# A minibinder against the putative L-fucose mutarotase of Eubacteriales

The target was a putative L-fucose mutarotase from Eubacteriales.

Target sequence: MLKNIPDIISPELMYALMNMGHGDEICFGDANFPADSMGQRVIRADGHKITELLDAVLQLLPLDSFVQKPCVLMDAPVGNEPAVWGKYDKIIRENDFAGAFKHGFEKVERFDFYDRAKECYAIVATGEYEGYSNIILKKGVIFK

Starting binder sequence: SSEDEEAEEELLEYFDRRFPELRDAAVNALENLEDEEDYREALRELVEAAEREDEEEAYNTLFEFKARVYQENLAARARR

The predicted pose of the binder on its target:
């Protein structure tokens, strides 16, 4: 355990967060997401929900303020939008000191999401059982 | 006034034509500047970079104003 670092962040996740460059992306996949078949680097976090991981990660990871929509969701059928998206919105806004999330989520069709996830620096395989709860974050820069 | 807004919009369009890859970053930086004087300062500096055809200067200007917004938001949270 370290001072000032959330305990949920594994060494493997910390390595990824530190080694990502400006504009690199990281995907958090729900329990059904095909992380191992798509990911360039797969980080196992099967014991954790995406909200828990985001609440920790976004304390460290700056969102990209050089694009309009640095956070990407997989579209859900109308009327089947998971309630967890509202929790993501709150967690993101509470940590977005750069104002990068001004325009909210980009939502993309399932297969476009898969294409985007294949280009991510890493995919985190999680224990999130809510469908359509996948999210991609684009790393920004640190302002001093 | 509507004359000031029209002039500011024309200046932003000028910057956008010069540095289209920085359009989203510039829009974001300006949208997050709540102080009207800061907004005008940022826009003037971006236009000056465009006039000098200096993309590095434009990027550094955006970085500076985004850093100012970041620090102001941190300070505001600390006061809550």
């Amino acid at each position: 355990m370290l001072k000032n670092i959330p305990d949920i962040i594994s060494p493997e996740l910390m390595y990824a967060l530190m080694n990502m460059g400006h504009g690199d992306e990281i995907c958090f996949g729900d329990a059904n997401f095909p992380a191992d078949s798509m990911g360039q680097r797969v980080i196992r976090a099967d014991g954790h929900k995406i909200t828990e991981l985001l609440d920790a990660v976004l304390q460290l990871l700056p969102l990209d303020s050089f694009v309009q929509k640095p956070c990407v969701l997989m579209d859900a059928p109308v009327g089947n939008e998971p309630a967890v998206w509202g929790k993501y919105d709150k967690i993101i806004r509470e940590n977005d000191f750069a104002g990068a999330f001004k325009h909210g989520f980009e939502k993309v069709e399932r297969f476009d999401f898969y294409d985007r996830a294949k280009e991510c620096y890493a995919i985190v395989a999680t224990g999130e059982y809510e469908g359509y709860s996948n999210i991609i974050l684009k790393k920004g820069v640190i302002f001093k | 006034s509507s004359e000031d807004e029209e002039a500011e919009e024309e200046l932003l369009e000028y910057f956008d034509r010069r540095f289209p890859e920085l359009r989203d970053a510039a829009v974001n930086a300006l949208e997050n500047l709540e102080d009207e004087e800061d907004y005008r300062e940022a826009l003037r500096e971006l236009v000056e970079a465009a006039e000098r055809e200096d993309e590095e200067e434009a990027y550094n200007t955006l970085f500076e104003f985004k850093a100012r917004v970041y620090q102001e938001n941190l300070a505001a949270r600390a006061r809550r």

All structures and outcomes here come from computed predictions rather than from measurements.

## Helix 4 beside target K144 and F97

Round 1. Predicted binding after Q71V was far worse than that of the starting design, which remained the template, the best design so far. Binder Q71, in helix 4, only grazed target K144, yet the valine variant could not be placed reliably on the target. So faint a contact did not explain the loss.

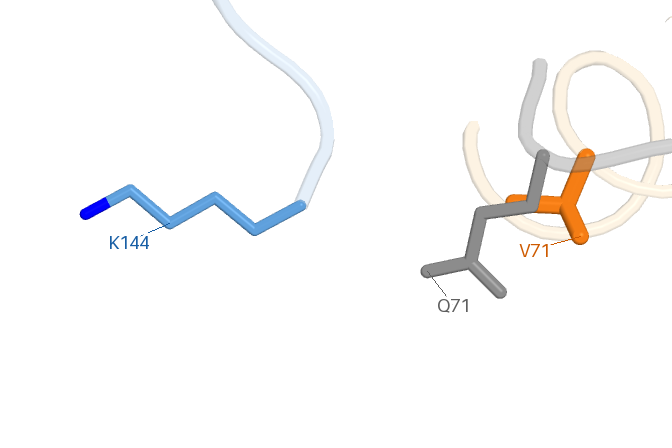
Q71V near target K144, overlaid on the template's pose, with the old side chain gray, the new one orange and target residues blue. These views use one predicted model apiece and draw its polar contacts as dashes; the text goes by what most predictions agree on, which may be fewer bonds.

Round 2. For V69A, predicted binding was much lower. Binder V69, also in helix 4, lay at the edge of target F97 and A98, and alanine left no dependable pose. Valine's two extra methyl groups may have supported the packing around that patch.

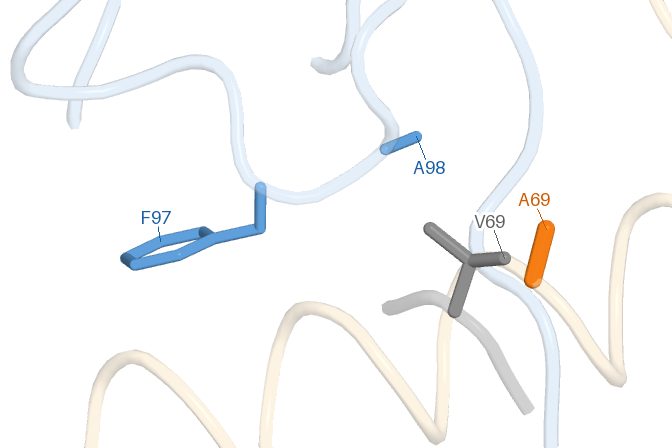
V69A beside target F97 and A98.

## Both helices against the target's loops

Round 3. Under A25E and E31N together, modelled affinity moved sharply downward. In helix 2, binder A25 had rested against target F66, while binder E31 hydrogen-bonded to target H103 and, through its backbone, to target K102. No convincing complex formed. A carboxylate would sit poorly against a phenyl ring, and asparagine has less reach than glutamate, but neither change could be blamed alone.

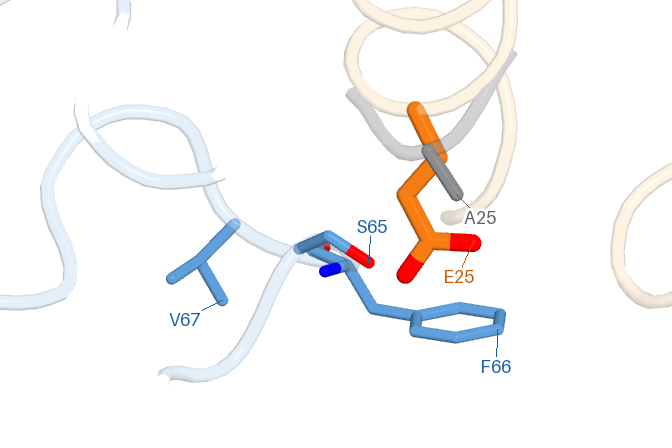
A25E overlaid on the template's pose, with target S65, F66 and V67.

Round 4. Binding after Y70E was predicted to be far worse than the template's. Binder Y70, in helix 4, had spanned target F97, A98 and F143, and the glutamate variant found no reliable placement. Putting a charge in place of a broad ring probably stripped this hydrophobic patch of its cover.

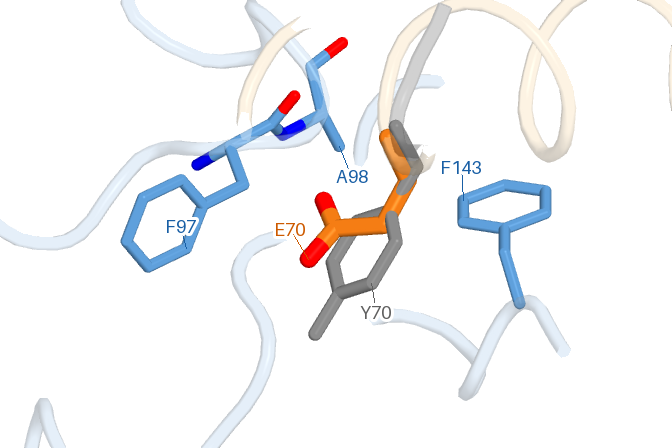
Y70E overlaid on the template's pose, with target F97, A98 and F143.

Round 5. For Y59H, computed binding was much lower. Binder Y59, earlier in helix 4, had leaned on target F66, and with histidine the pose became uncertain. The smaller, more polar ring was presumably a poorer partner for phenylalanine.

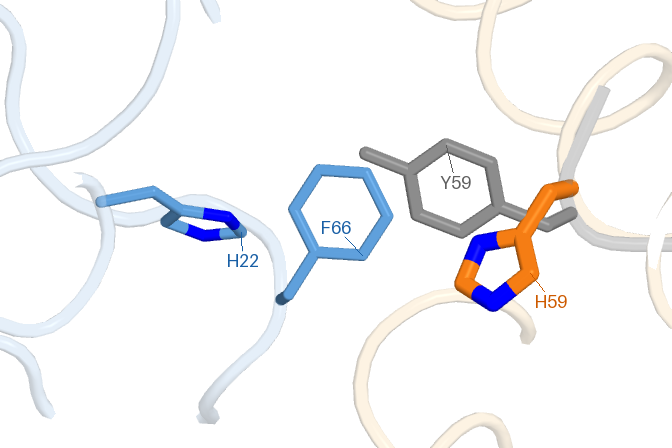
Y59H with target H22 and F66.

Round 6. Under N32G, predicted affinity fell steeply. Binder N32, in helix 2, had lain against target G99 and hydrogen-bonded to its backbone. Glycine gave no trustworthy pose, plausibly because it removed that side chain and loosened the helix locally.

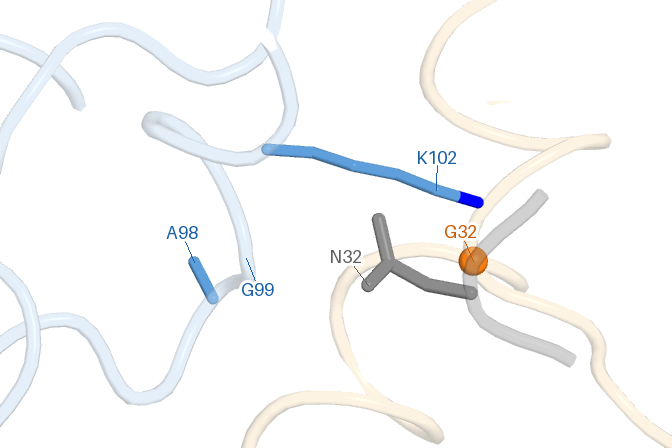
N32G with target A98, G99 and K102.

## Polar positions near target H103 and K144

Round 7. Modelled binding after E31W was far worse than that of the template. Binder E31 had bonded to target K102 and H103, whereas the tryptophan variant had no well-defined position. A bulky indole cannot accept a hydrogen bond as a carboxylate does, which may have mattered here.

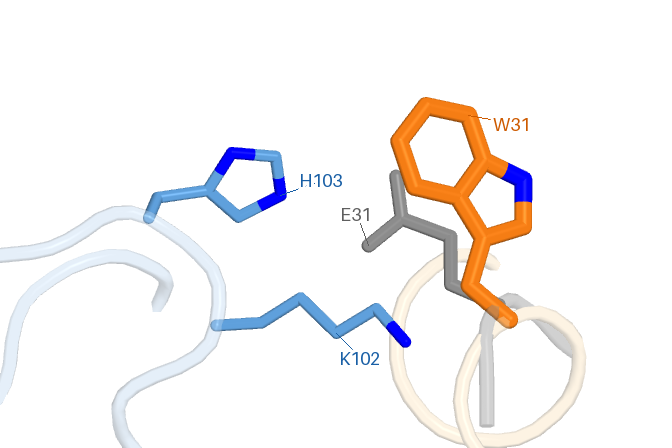
E31W overlaid on the template's pose, with target K102 and H103.

Round 8. For Q71D, expected binding was much lower. An acid near target K144 could in principle form a salt bridge, but the light touch of binder Q71 gave way to an unreliable pose. Opposite charge was apparently not enough.

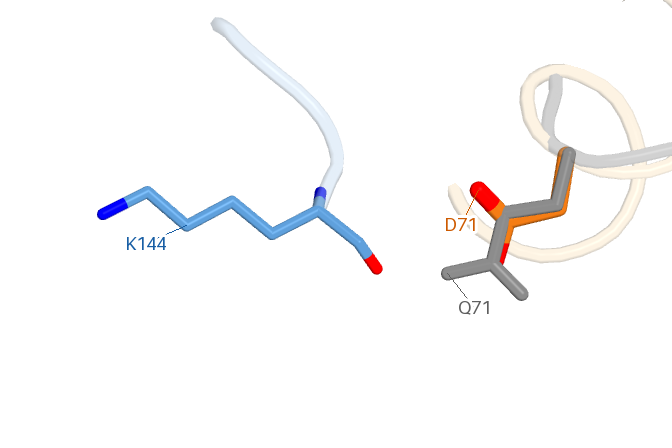
Q71D overlaid on the template's pose, with target K144.

Round 9. Under Q71E, computed affinity dropped sharply. Glutamate matched glutamine's reach toward target K144, yet no credible complex emerged. Since valine, aspartate and glutamate all fared badly, the binder may have needed glutamine's amide, a side-chain hydrogen-bond donor that all three lack.

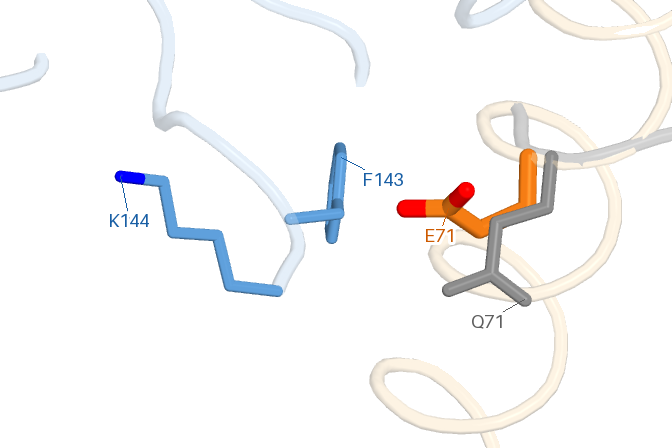
Q71E with target F143 and K144.

Round 10. Predicted binding after E31Q was far worse than the template's. Even this close analogue of binder E31 gave no secure pose against target K102 and H103. Along with the tryptophan result, this suggested that the negative charge mattered beside the target's lysine and histidine.

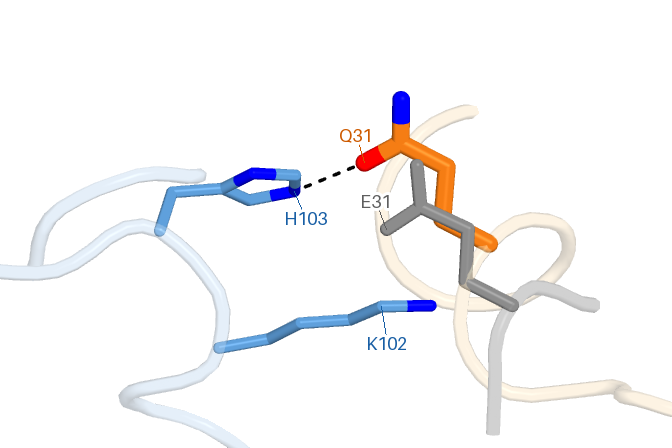
E31Q with target K102 and H103.

## Around the target's S65–Q68 loop

Round 11. For K66P, modelled binding was much lower, and the starting design was still the template. Binder K66, in helix 4, had hydrogen-bonded to the backbone of target S65 and lain against target F66 and F143. The proline variant could not be docked with confidence. Proline lacks both that reach and a backbone NH, so it probably disturbed the helix as well as the contacts.

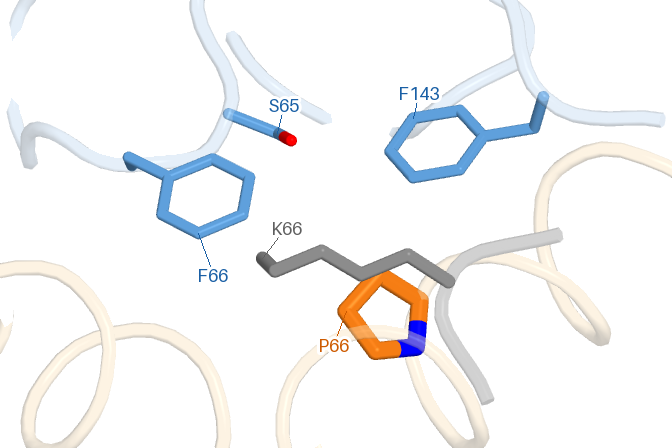
K66P with target S65, F66 and F143.

Round 12. Under K66M, predicted affinity moved upward, and the variant became the template. Binder M66 gave up the hydrogen bond to target S65 but fitted against that residue and target F66 and F143. Methionine is long and flexible like lysine, and probably suited the two rings better because it brought no charge to bury.

Nearby contacts shifted too. Binder N28 traded its packing against target S65 and its bond to the target G99 backbone for hydrogen bonds to the backbones of target S65 and V67. Binder E31 also settled against target K102.

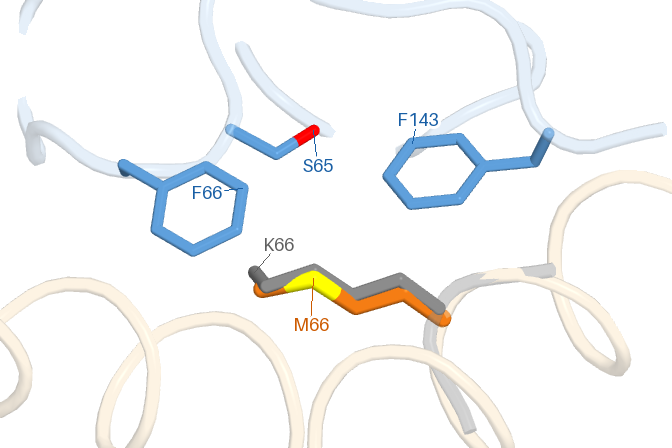
K66M with target S65, F66 and F143.

Round 13. Computed binding after N28H was far worse than that of the new template. Binder N28, in helix 2, had held the backbones of target S65 and V67, and histidine left the pose in doubt. A compact amide can donate and accept hydrogen bonds in a geometry that a ring probably could not copy.

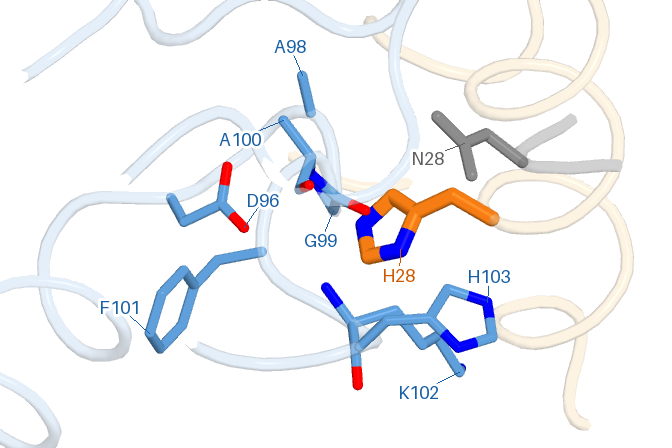
N28H overlaid on the template's pose, with target residues including A98, G99, K102 and H103.

Round 14. For D24S, predicted binding was much lower. In the template, binder D24 of helix 2 touched target V67 and Q68 and hydrogen-bonded to the latter. Serine yielded no dependable complex, perhaps because its short, neutral side chain could not maintain those contacts.

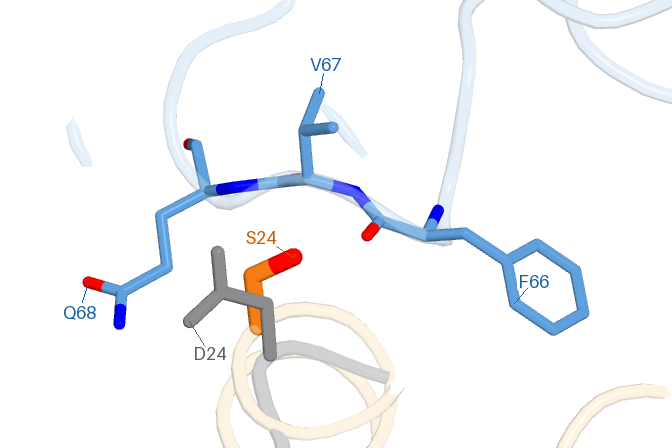
D24S overlaid on the template's pose, with target F66, V67 and Q68.

## The end of helix 4 at target F97

Round 15. Under L74P, modelled affinity moved far downward. Binder L74 had covered target F97, while proline made no lasting target contact. Binder R77 lost both target F97 and its hydrogen bond to the target E94 backbone, and binder A75, A76 and R79 met that ring instead. Proline likely distorted the helix end, and the substitute contacts did not appear to compensate.

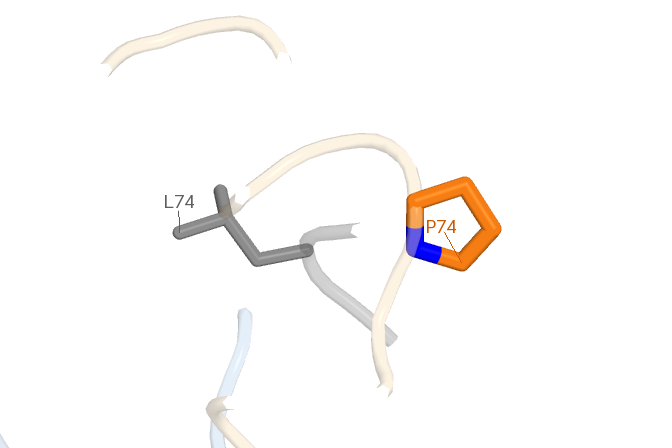
L74P, with the old binder overlaid on the new pose and no target residue close enough to draw.

## The surface around target F66

Round 16. Predicted binding after A25G was far better than the template's, and the change was carried forward with K66M. Binder A25 had pressed on target F66, whereas glycine only brushed target S65 and F66, and binder L62 now reached that ring from helix 4. Glycine usually costs helix stability, but removing the methyl group may have let the phenylalanine settle more deeply between the helices.

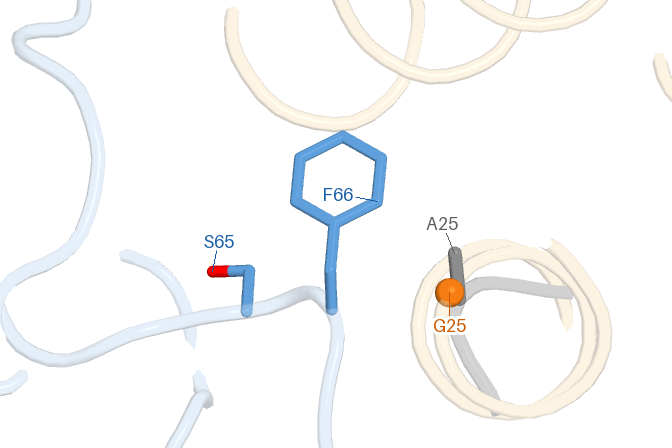
A25G with target S65 and F66.

Round 17. For F63M with E64K, computed binding was higher, and both helix 4 changes entered the template. Binder F63 had contacted target V141 and F143, and methionine kept both while adding target F66. Binder position 64 made no persistent target contact as either glutamate or lysine. A flexible methionine may have fitted between the target's rings better, but an indirect effect of the charge reversal could not be excluded.

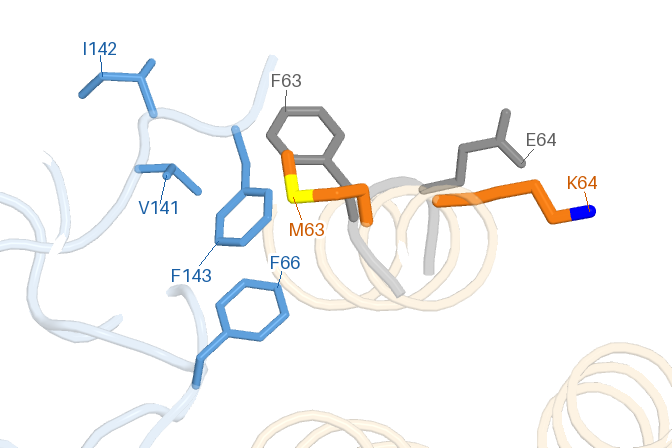
F63M and E64K with target F66, V141, I142 and F143.

Round 18. Under N28Y, predicted affinity fell sharply, and the template was kept. Where binder N28 had bonded to the backbones of target S65 and V67, tyrosine produced no reliable pose. As with histidine, the ring was probably too large and the wrong shape for this polar site.

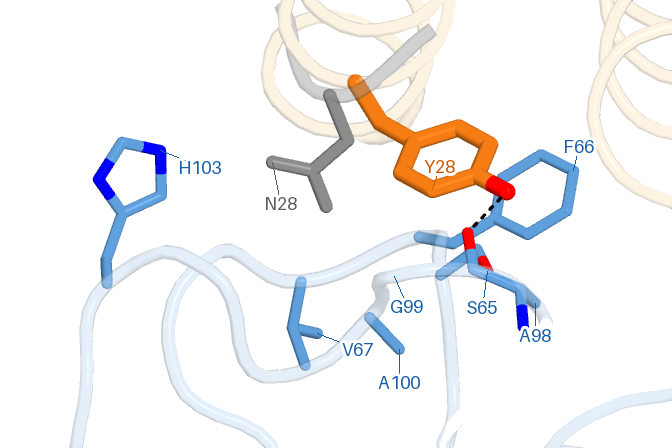
N28Y with target residues including S65, F66, V67, G99 and H103.

## The whole interface

The best design carried A25G, F63M, E64K and K66M. Its predicted binding was far better than that of the start, and its interface was modelled with confidence. In it, binder Q71 lay against target K144 and hydrogen-bonded to its backbone, consistent with a need for the amide.

Final binder sequence: SSEDEEAEEELLEYFDRRFPELRDGAVNALENLEDEEDYREALRELVEAAEREDEEEAYNTLMKFMARVYQENLAARARR

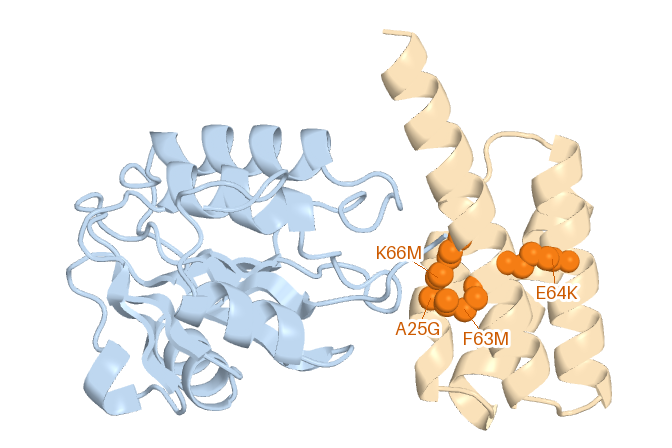
The final complex, with the target pale blue, the binder pale orange and side chains that differ from the start as orange spheres.

The predictions favored a binder that covered three target phenylalanines with largely nonpolar side chains. Target F66 was met by binder L22, Y59, L62, M63 and M66, with G25 apparently leaving it room. Target F143 was met by binder M63, M66, A67 and Y70, and target F97 by binder Y70 and L74, flanked by N73 and R77. On the binder, methionine was preferred to lysine at 66, glycine to alanine at 25, and valine to alanine at 69.

Around this core, the predictions favored specific polar side chains on the binder: asparagine at 28 and 32 and glutamine at 71 for the target's loop backbones, aspartate at 24 for target Q68, and glutamate at 31 for target K102 and H103. They disfavored proline in helix 4, rings at 28, histidine at 59, acids at 70 or 71, loss of the charge at 31, and shorter side chains at 24 or 32.